# Side-chain swaps in a nanobody against an S-adenosylmethionine decarboxylase related protein

The target is an S-adenosylmethionine decarboxylase related protein from Pseudomonadota.

Target sequence: MAVPCTTVRAMQGLHLTADLHGCRCAPRWLLDADALGRACLDAVRAAGLQAVGRLFHSFPATAHGPGGVTATVLLAESHLCIHTWPERRAVTLDVYVCNFGADHSAQAHALMDALLALFEPAGVQRHALRRGAPLVPGDGRHDAADLPHDPFPA

Starting nanobody, numbered sequentially along the chain: DVQLVESGGGLVQPGGSLRLSCAASGFTLRSFVMGWFRQAPGKEREFIGAIDRFSDEAYYAISERGRFTISRDNSKNTLYLQMNSLRPEDTAVYYCAALVLVLDPEGFARFYWYWGQGTLVTVSS

Modelled complex:
């Protein structure tokens, strides 16, 4: 039985972003690249996604405070990225699933929620963006200003 | 004493509806990511969906969208799964679950789903 083309070819990627404020978590989740990185990998597994690569980097301390962590986990169908700001107890992160071949939107939400549980923020600003819209046909056009600003409206 | 107790399962005819409940005790339900899983005979446990801690919006695996609705009542510390247009393929043990974060002995985070005992749903004539 052939897989229906419309279900397989629905390129409606989901890009979740979150800005976390007043994180009440243990400081190691903001400061320790190894601890945070392993937590991210385990959250990916628990959410039902597959990690295929990773990079975690700690910034050195400065006169203004301890350095944060920047991290990415490559997923079979996209990525998770995090940046921590220990001096402000803040985190910026995003989860993107391209949904090529199968819809992973529920798993992306579960991953975001697991990470919110890790950081215990007092406040969260969140967005969900659709990604991967076909370009609007245009004769000879290459200027992004002539394309829809948001081909995947929220 | 932390418990998740599912109820509301039973025998139902194809096309019917069923509402499952999951009573949580020993913890506050909104403090965790709460979701539903099911396991049909001979198959792996399948994620149905979960509910956002903050917004009461639920998210679902695509195959169950539109037939199943997850909700919660924080005043009763209870999670619900409304199932409509049931089919024989929906026969399974249904599990309420909480996503738990624990530390291993070395202090590293481990995430896992803590499941209740489950409630059997049988869809058959």
């Amino acid at each position: 039985m052939a897989v229906p083309c419309t279900t397989v070819r629905a390129m409606q990627g989901l890009h979740l972003t979150a800005d976390l404020h007043g994180c009440r978590c243990a400081p190691r989740w903001l400061l320790d690249a190894d601890a945070l990185g392993r937590a991210c990998l385990d959250a990916v597994r628990a959410a039902g996604l597959q990690a295929v690569g990773r990079l975690f980097h700690s910034f050195p301390a400065t006169a203004h405070g301890p350095g944060g962590v920047t991290a990415t986990v490559l997923l079979a169908e996209s990525h998770l990225c995090i940046h921590t700001w220990p001096e402000r107890r803040a985190v910026t992160l995003d989860v993107y699933v391209c949904n090529f071949g199968a819809d992973h939107s529920a798993q992306a939400h579960a991953l975001m929620d697991a990470l919110l549980a890790l950081f215990e923020p007092a406040g969260v600003q969140r967005h969900a963006l659709r990604r991967g819209a076909p370009l609007v046909p245009g004769d000879g056009r290459h200027d992004a200003a002539d394309l829809p600003h948001d081909p995947f409206p929220a | 004493d932390v418990q998740l107790v599912e109820s509301g399962g039973g025998l139902v005819q194809p096309g019917g509806s069923l509402r499952l409940s999951c009573a949580a005790s020993g913890f506050t339900l909104r403090s965790f990511v709460m979701g539903w899983f099911r396991q049909a005979p001979g198959k792996e446990r399948e994620f149905i969906g979960a509910i956002d801690r903050f917004s009461d919006e639920a998210y679902y695996a695509i195959s169950e969208r539109g037939r199943f609705t997850i909700s919660r009542d924080n005043s009763k510390n209870t999670l619900y799964l409304q199932m409509n247009s049931l089919r024989p393929e929906d026969t399974a043990v249904y599990y309420c679950a909480a996503l738990v974060l624990v530390l291993d002995p070395e202090g590293f985070a481990r995430f896992y789903w803590y499941w209740g005992q489950g409630t059997l749903v049988t869809v058959s004539s």

Every structure and binding outcome here comes from prediction, and none has been measured.

1. Problem: Could Ala109Tyr in CDR3 boost the nanobody's affinity for the target? Solution: No, predicted binding falls sharply. In the parent, the best design so far, this small alanine rests against target Trp29 and Ala39. With tyrosine, the binder has no reliable pose, which suggests that the spot has too little room for a large ring.

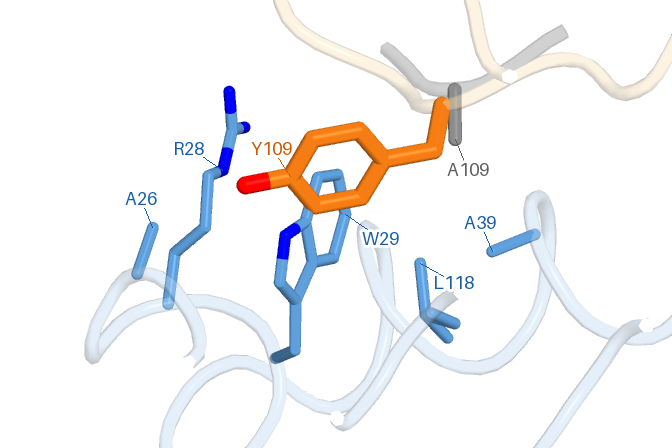
Ala109Tyr overlaid on the parent's pose near target Trp29, Ala39 and Leu118, with the old side chain gray, the new one orange and target residues blue. These views use one predicted model apiece and draw its polar contacts as dashes; some don't hold up in repeat predictions, and the text doesn't count them.

2. Problem: Does binding survive Phe54Arg in CDR2 intact? Solution: No, it is predicted to weaken. The phenylalanine lies against target Leu116, whereas arginine only grazes target Val124. Giving up a hydrophobic contact for a charged side chain that finds no partner probably explains the loss.

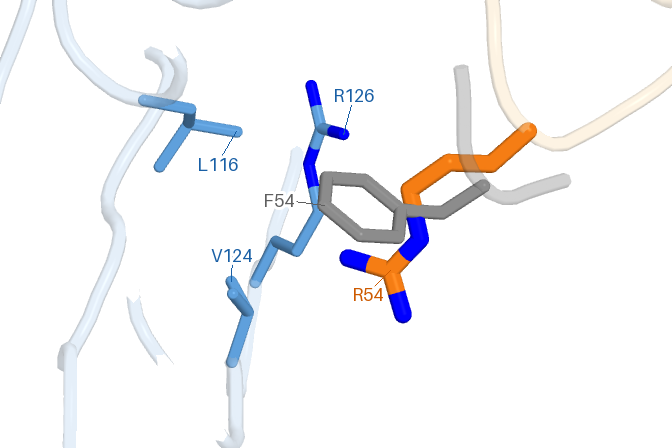
Phe54Arg with target Leu116, Val124 and Arg126.

3. Problem: Which direction does binding move with Ser31Asn and Val33Ile in CDR1, plus Glu106Asp in CDR3? Solution: Downward, in the prediction. Binder position 31 has no lasting contact either way, and Ile33 meets target Asp113 as valine does. The shorter Asp106 loses a faint touch on target Arg28, while binder Arg53 gains a contact with target Ala117. These small changes do not explain the drop.

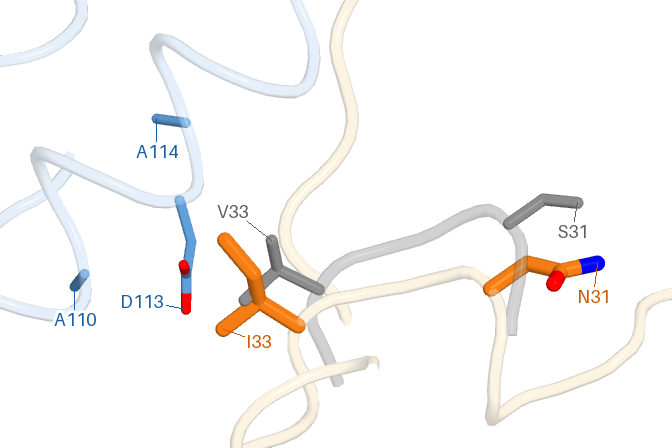
Val33Ile and Ser31Asn with target Ala110, Asp113 and Ala114.

4. Problem: Could Leu101Asp in CDR3 strengthen binding? Solution: No, computed binding is far weaker. The leucine sits against target Leu118, and with aspartate the binder cannot be placed with confidence. A carboxylate probably pays heavily for shedding water beside this hydrophobic patch.

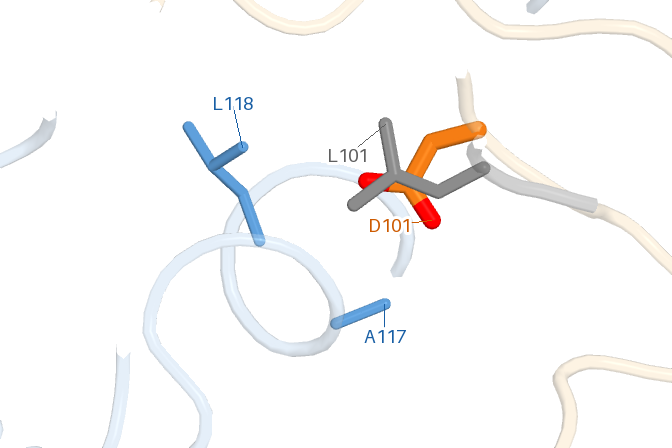
Leu101Asp overlaid on the parent's pose, with target Ala117 and Leu118.

5. Problem: Does binding hold up under Val33Ile, Leu101Ile and Glu106Asp? Solution: Yes, and it is predicted to improve, so this design becomes the parent. Ile101 keeps the contact with target Leu118 and adds Ala117. Ile33 stays on target Asp113, Asp106 has no steady partner, and binder Ala109 loses touch with target Ala39. Isoleucine's branching may suit the helix surface opposite position 101. However, this design differs from design 3 at both 31 and 101, so no single swap earns the credit.

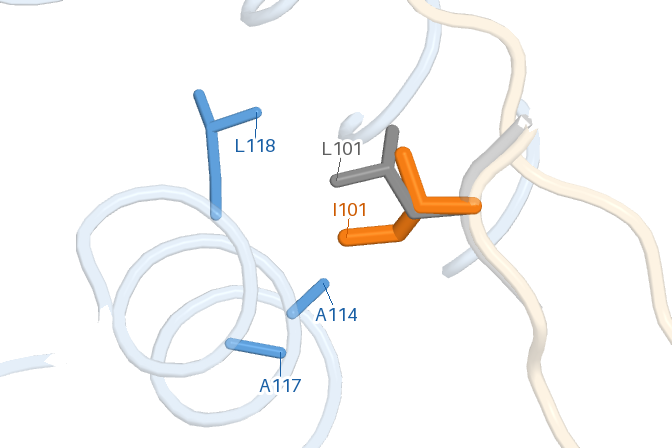
Leu101Ile with target Ala114, Ala117 and Leu118.

6. Problem: Which way does binding move with Ile101Gly? Solution: Steeply downward, by prediction. Glycine removes the side chain that covers target Ala117 and Leu118, and no dependable pose remains. It may also loosen CDR3. Together with the aspartate result, this suggests that the position needs hydrophobic bulk.

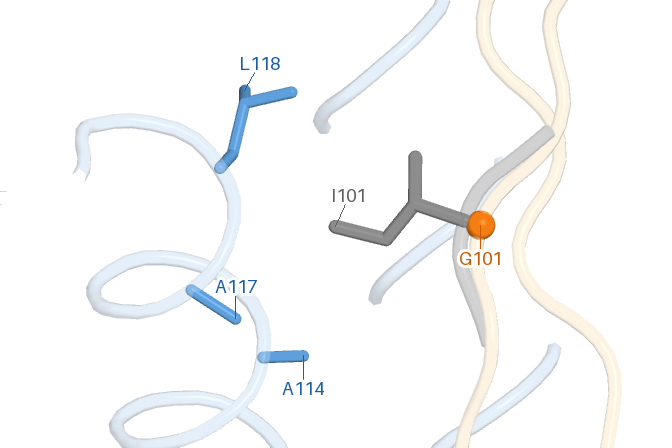
Ile101Gly overlaid on the parent's pose, with target Ala114, Ala117 and Leu118.

7. Problem: Could Ala109Lys and Phe111Thr, both in CDR3, raise affinity? Solution: No, expected binding drops greatly, and the pose becomes uncertain. The parent's Phe111 nestles among target Ala39, Asp42, Ala43, Ala114 and Leu118, while its backbone hydrogen-bonds to target Asp42 and Arg45. Threonine is probably too small to fill that space, and lysine brings a long, charged chain to the spot beside target Trp29. Either swap could be responsible.

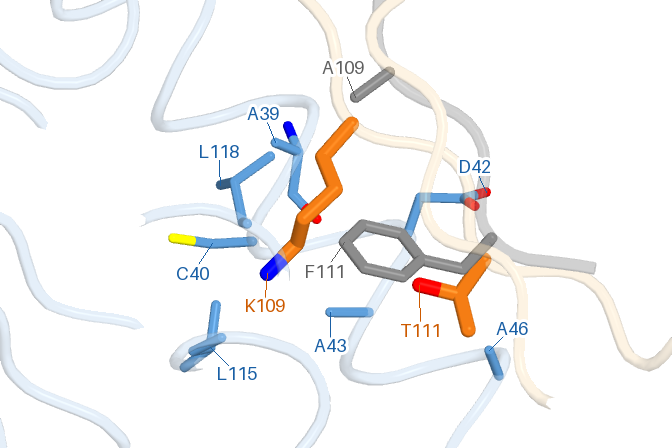
Phe111Thr and Ala109Lys overlaid on the parent's pose, near target Ala39, Asp42, Ala43 and Leu118.

8. Problem: Does binding survive Ile33Leu, Tyr59Met and Leu99Tyr, one in each CDR? Solution: No, it weakens severely in the model, leaving no trustworthy pose. In the parent, Tyr59 lies along target Ala106, His109, Ala110 and Asp113, and hydrogen-bonds to that aspartate. Methionine has neither the ring nor the hydroxyl. The other swaps reshape position 33 against target Asp113 and enlarge position 99 against target Ala114, so the blame cannot be assigned to one.

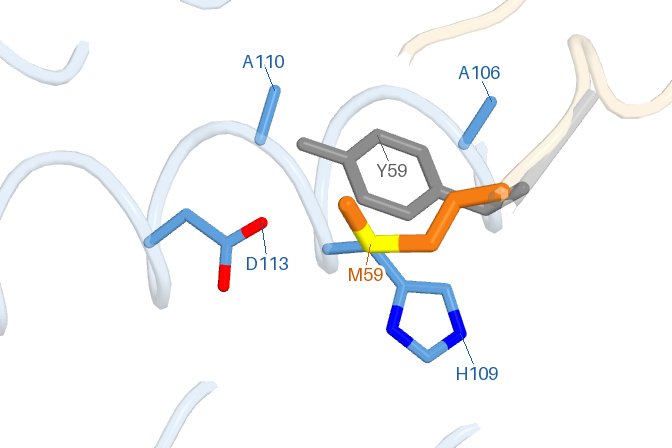
Tyr59Met overlaid on the parent's pose, with target Ala106, His109, Ala110 and Asp113.

9. Problem: Where does binding go with Phe111Met alone? Solution: Far downward, according to the prediction. The phenylalanine bridges two helical stretches of the target, one carrying Ala39 and Ala43, the other Ala114 and Leu118. Methionine is also hydrophobic, yet it gives no convincing complex. The site seems to need the ring's flat, rigid shape as well.

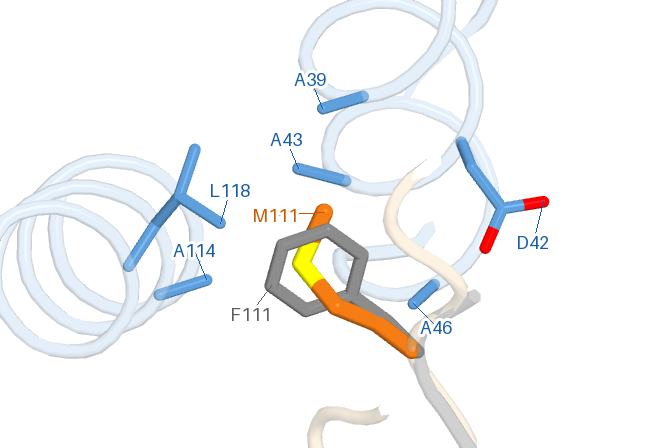
Phe111Met overlaid on the parent's pose, near target Ala39, Ala43, Ala114 and Leu118.

10. Problem: Could Arg53Pro in CDR2, with Ile101Thr and Phe111Tyr, boost binding? Solution: No, predicted binding is much poorer, with no settled pose. The parent's Arg53 only brushes target Ala117, but proline could distort its loop. Threonine brings a hydroxyl toward target Ala117 and Leu118, and tyrosine brings another to the alanine-rich site around binder position 111. Burying those polar groups may be costly, though the three effects cannot be separated.

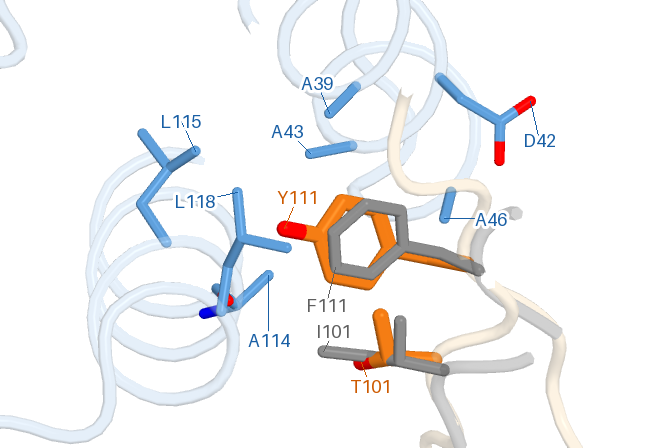
Phe111Tyr and Ile101Thr overlaid on the parent's pose, near target Ala39, Ala43, Ala114 and Leu118.

11. Problem: Does binding come through Asp52Leu in CDR2 and Tyr112Glu in CDR3 intact? Solution: Yes, and computed binding improves, so both swaps join the parent. Asp52 forms a salt bridge with target Arg126 but sits close to the like charge of target Asp113. Leucine gives up the bridge and settles against target His109 and Asp113. Binder Arg53 gains a backbone hydrogen bond to that aspartate, while binder Tyr59 loses its hold on target Ala110 and Asp113. Relief of charge repulsion is a plausible cause, although Glu112 may contribute even though neither it nor the tyrosine steadily touches the target.

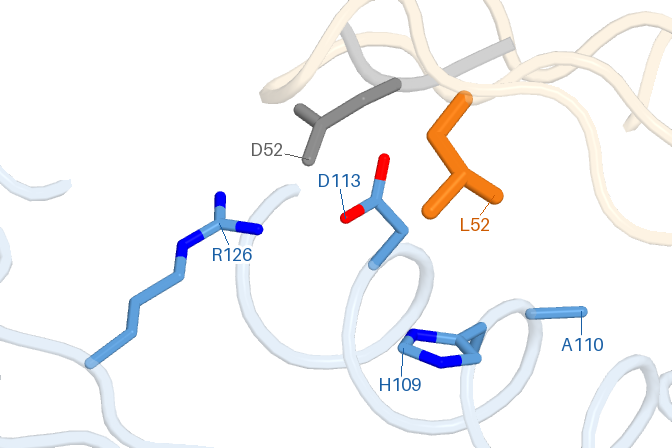
Asp52Leu with target His109, Ala110, Asp113 and Arg126.

12. Problem: Which direction does binding take with Ile101Asn, Phe108Tyr and Phe111Leu, all in CDR3? Solution: Sharply downward in the model, which finds no reliable placement. Asparagine puts a polar amide by target Ala117 and Leu118, and tyrosine adds a hydroxyl to the ring that rests on target Ala35 and Arg38. Leucine removes the ring at binder position 111. The loss fits the earlier results at 101 and 111, so it says little about 108.

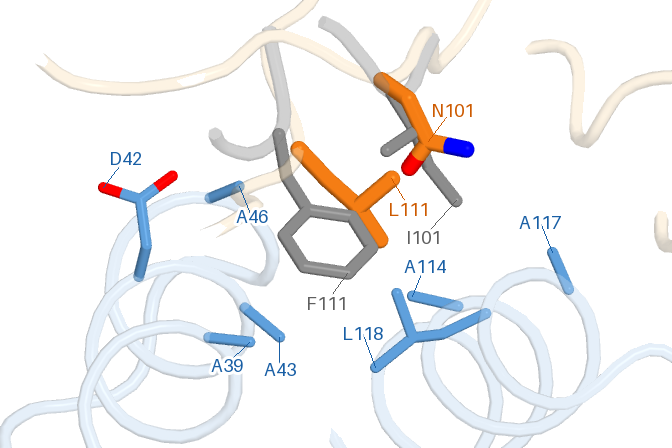
Phe111Leu and Ile101Asn overlaid on the parent's pose, near target Ala39, Ala43, Ala117 and Leu118.

13. Problem: Could Ser31Asn on its own increase affinity? Solution: Yes, it is predicted to boost binding, and the swap is carried forward. Neither serine nor asparagine at this CDR1 position holds a contact with the target, so the contacts do not explain the gain. The same swap is part of the weaker design 3, a reminder that a group's result need not apply to each member or to another parent.

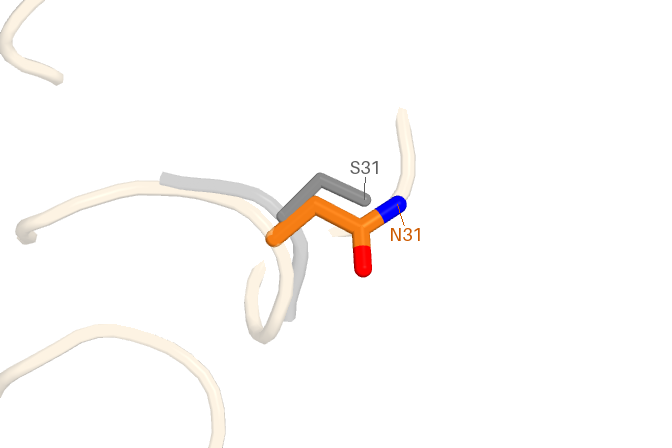
Ser31Asn, with no target residue close enough to be drawn.

14. Problem: Does binding withstand Trp113Pro in CDR3? Solution: No, it is expected to weaken greatly. The tryptophan hydrogen-bonds to the backbone of target Ala46, whereas proline has no donor and makes no lasting contact. The pose also shifts. Binder Phe47 leaves target Ala106 and Gln107, and binder Leu52 leaves target His109. New contacts, from binder Phe54 to target Leu116 and Pro121 and from binder Leu103 to target Trp29, apparently do not compensate. Both the lost bond and proline's constrained backbone may matter.

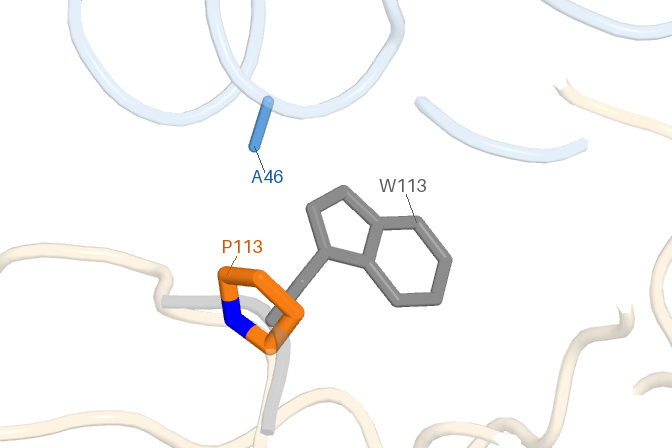
Trp113Pro with target Ala46.

15. Problem: Which way does binding go with Tyr59Glu in CDR2 and Asp106Asn in CDR3? Solution: A long way down, by prediction, with no well-defined complex. The parent's Tyr59 leans on target Ala106 and His109, while its Asp106 only skims target Arg28. Replacing the ring with a negative charge near the helix that carries target Asp113 seems the likelier cause, but neither swap is tested alone.

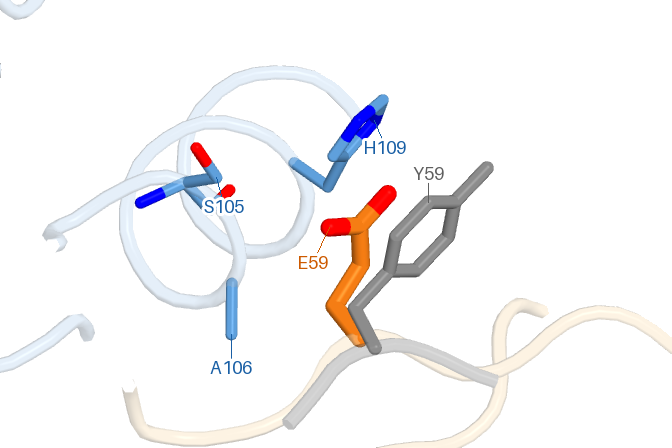
Tyr59Glu overlaid on the parent's pose, with target Ser105, Ala106 and His109.

16. Problem: Could Ala109Phe tighten binding? Solution: No, modelled binding is far weaker. Phenylalanine keeps alanine's contact with target Trp29 and reaches target Leu118, but binder Ile101 loses its own contact with that leucine. The ring seems to crowd out a useful neighbor, in line with the poor results for designs carrying tyrosine or lysine here.

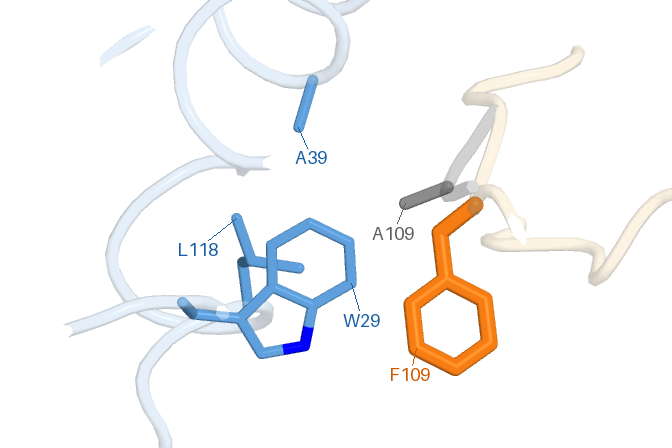
Ala109Phe with target Trp29, Ala39 and Leu118.

The best design overall is design 13, which carries Ser31Asn, Val33Ile, Asp52Leu, Leu101Ile, Glu106Asp and Tyr112Glu. It is predicted to bind far better than the starting nanobody, and its interface is modelled with confidence.

Final sequence: DVQLVESGGGLVQPGGSLRLSCAASGFTLRNFIMGWFRQAPGKEREFIGAILRFSDEAYYAISERGRFTISRDNSKNTLYLQMNSLRPEDTAVYYCAALVIVLDPDGFARFEWYWGQGTLVTVSS

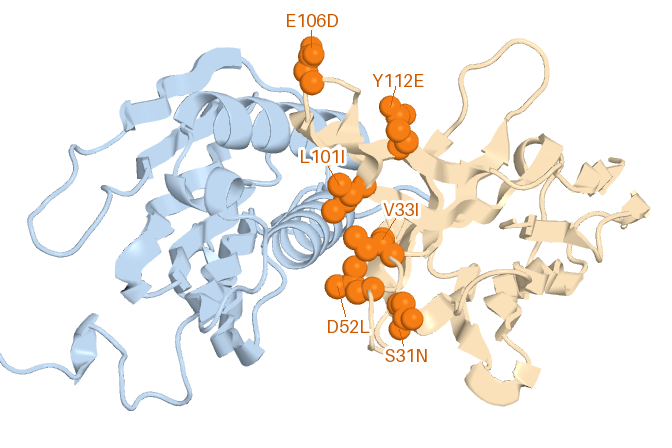
The whole final complex, with the target pale blue, the binder pale orange and the side chains that differ from the start as orange spheres.

What does this target want from a binder? The predictions favor a closely fitted, hydrophobic CDR3 against its alanine-rich helices. Binder Phe111 is central, touching target Ala39, Asp42, Ala43 and Ala114, and even methionine cannot stand in for it. Position 101 favors a branched hydrophobic residue, isoleucine in the best design, over target Ala117 and Leu118. Position 109 favors a small alanine beside target Trp29, and position 113 favors tryptophan, bonded to the backbone of target Ala46, over proline. Binder Phe108 adds packing on target Ala35 and Arg38, and the backbone of binder Gly107 bonds to target Arg28, though neither is tested alone.

Along the target helix from Ala106 to Ala117, the predictions favor a mostly uncharged surface made of binder Ile33, framework Phe47, Leu52 and Tyr59, with binder Arg53 supplying a salt bridge to target Asp113. They argue against acidic residues facing that helix, arginine at binder position 54, glycine or polar residues at 101, bulk at 109, proline at 113 and every tested replacement for Phe111.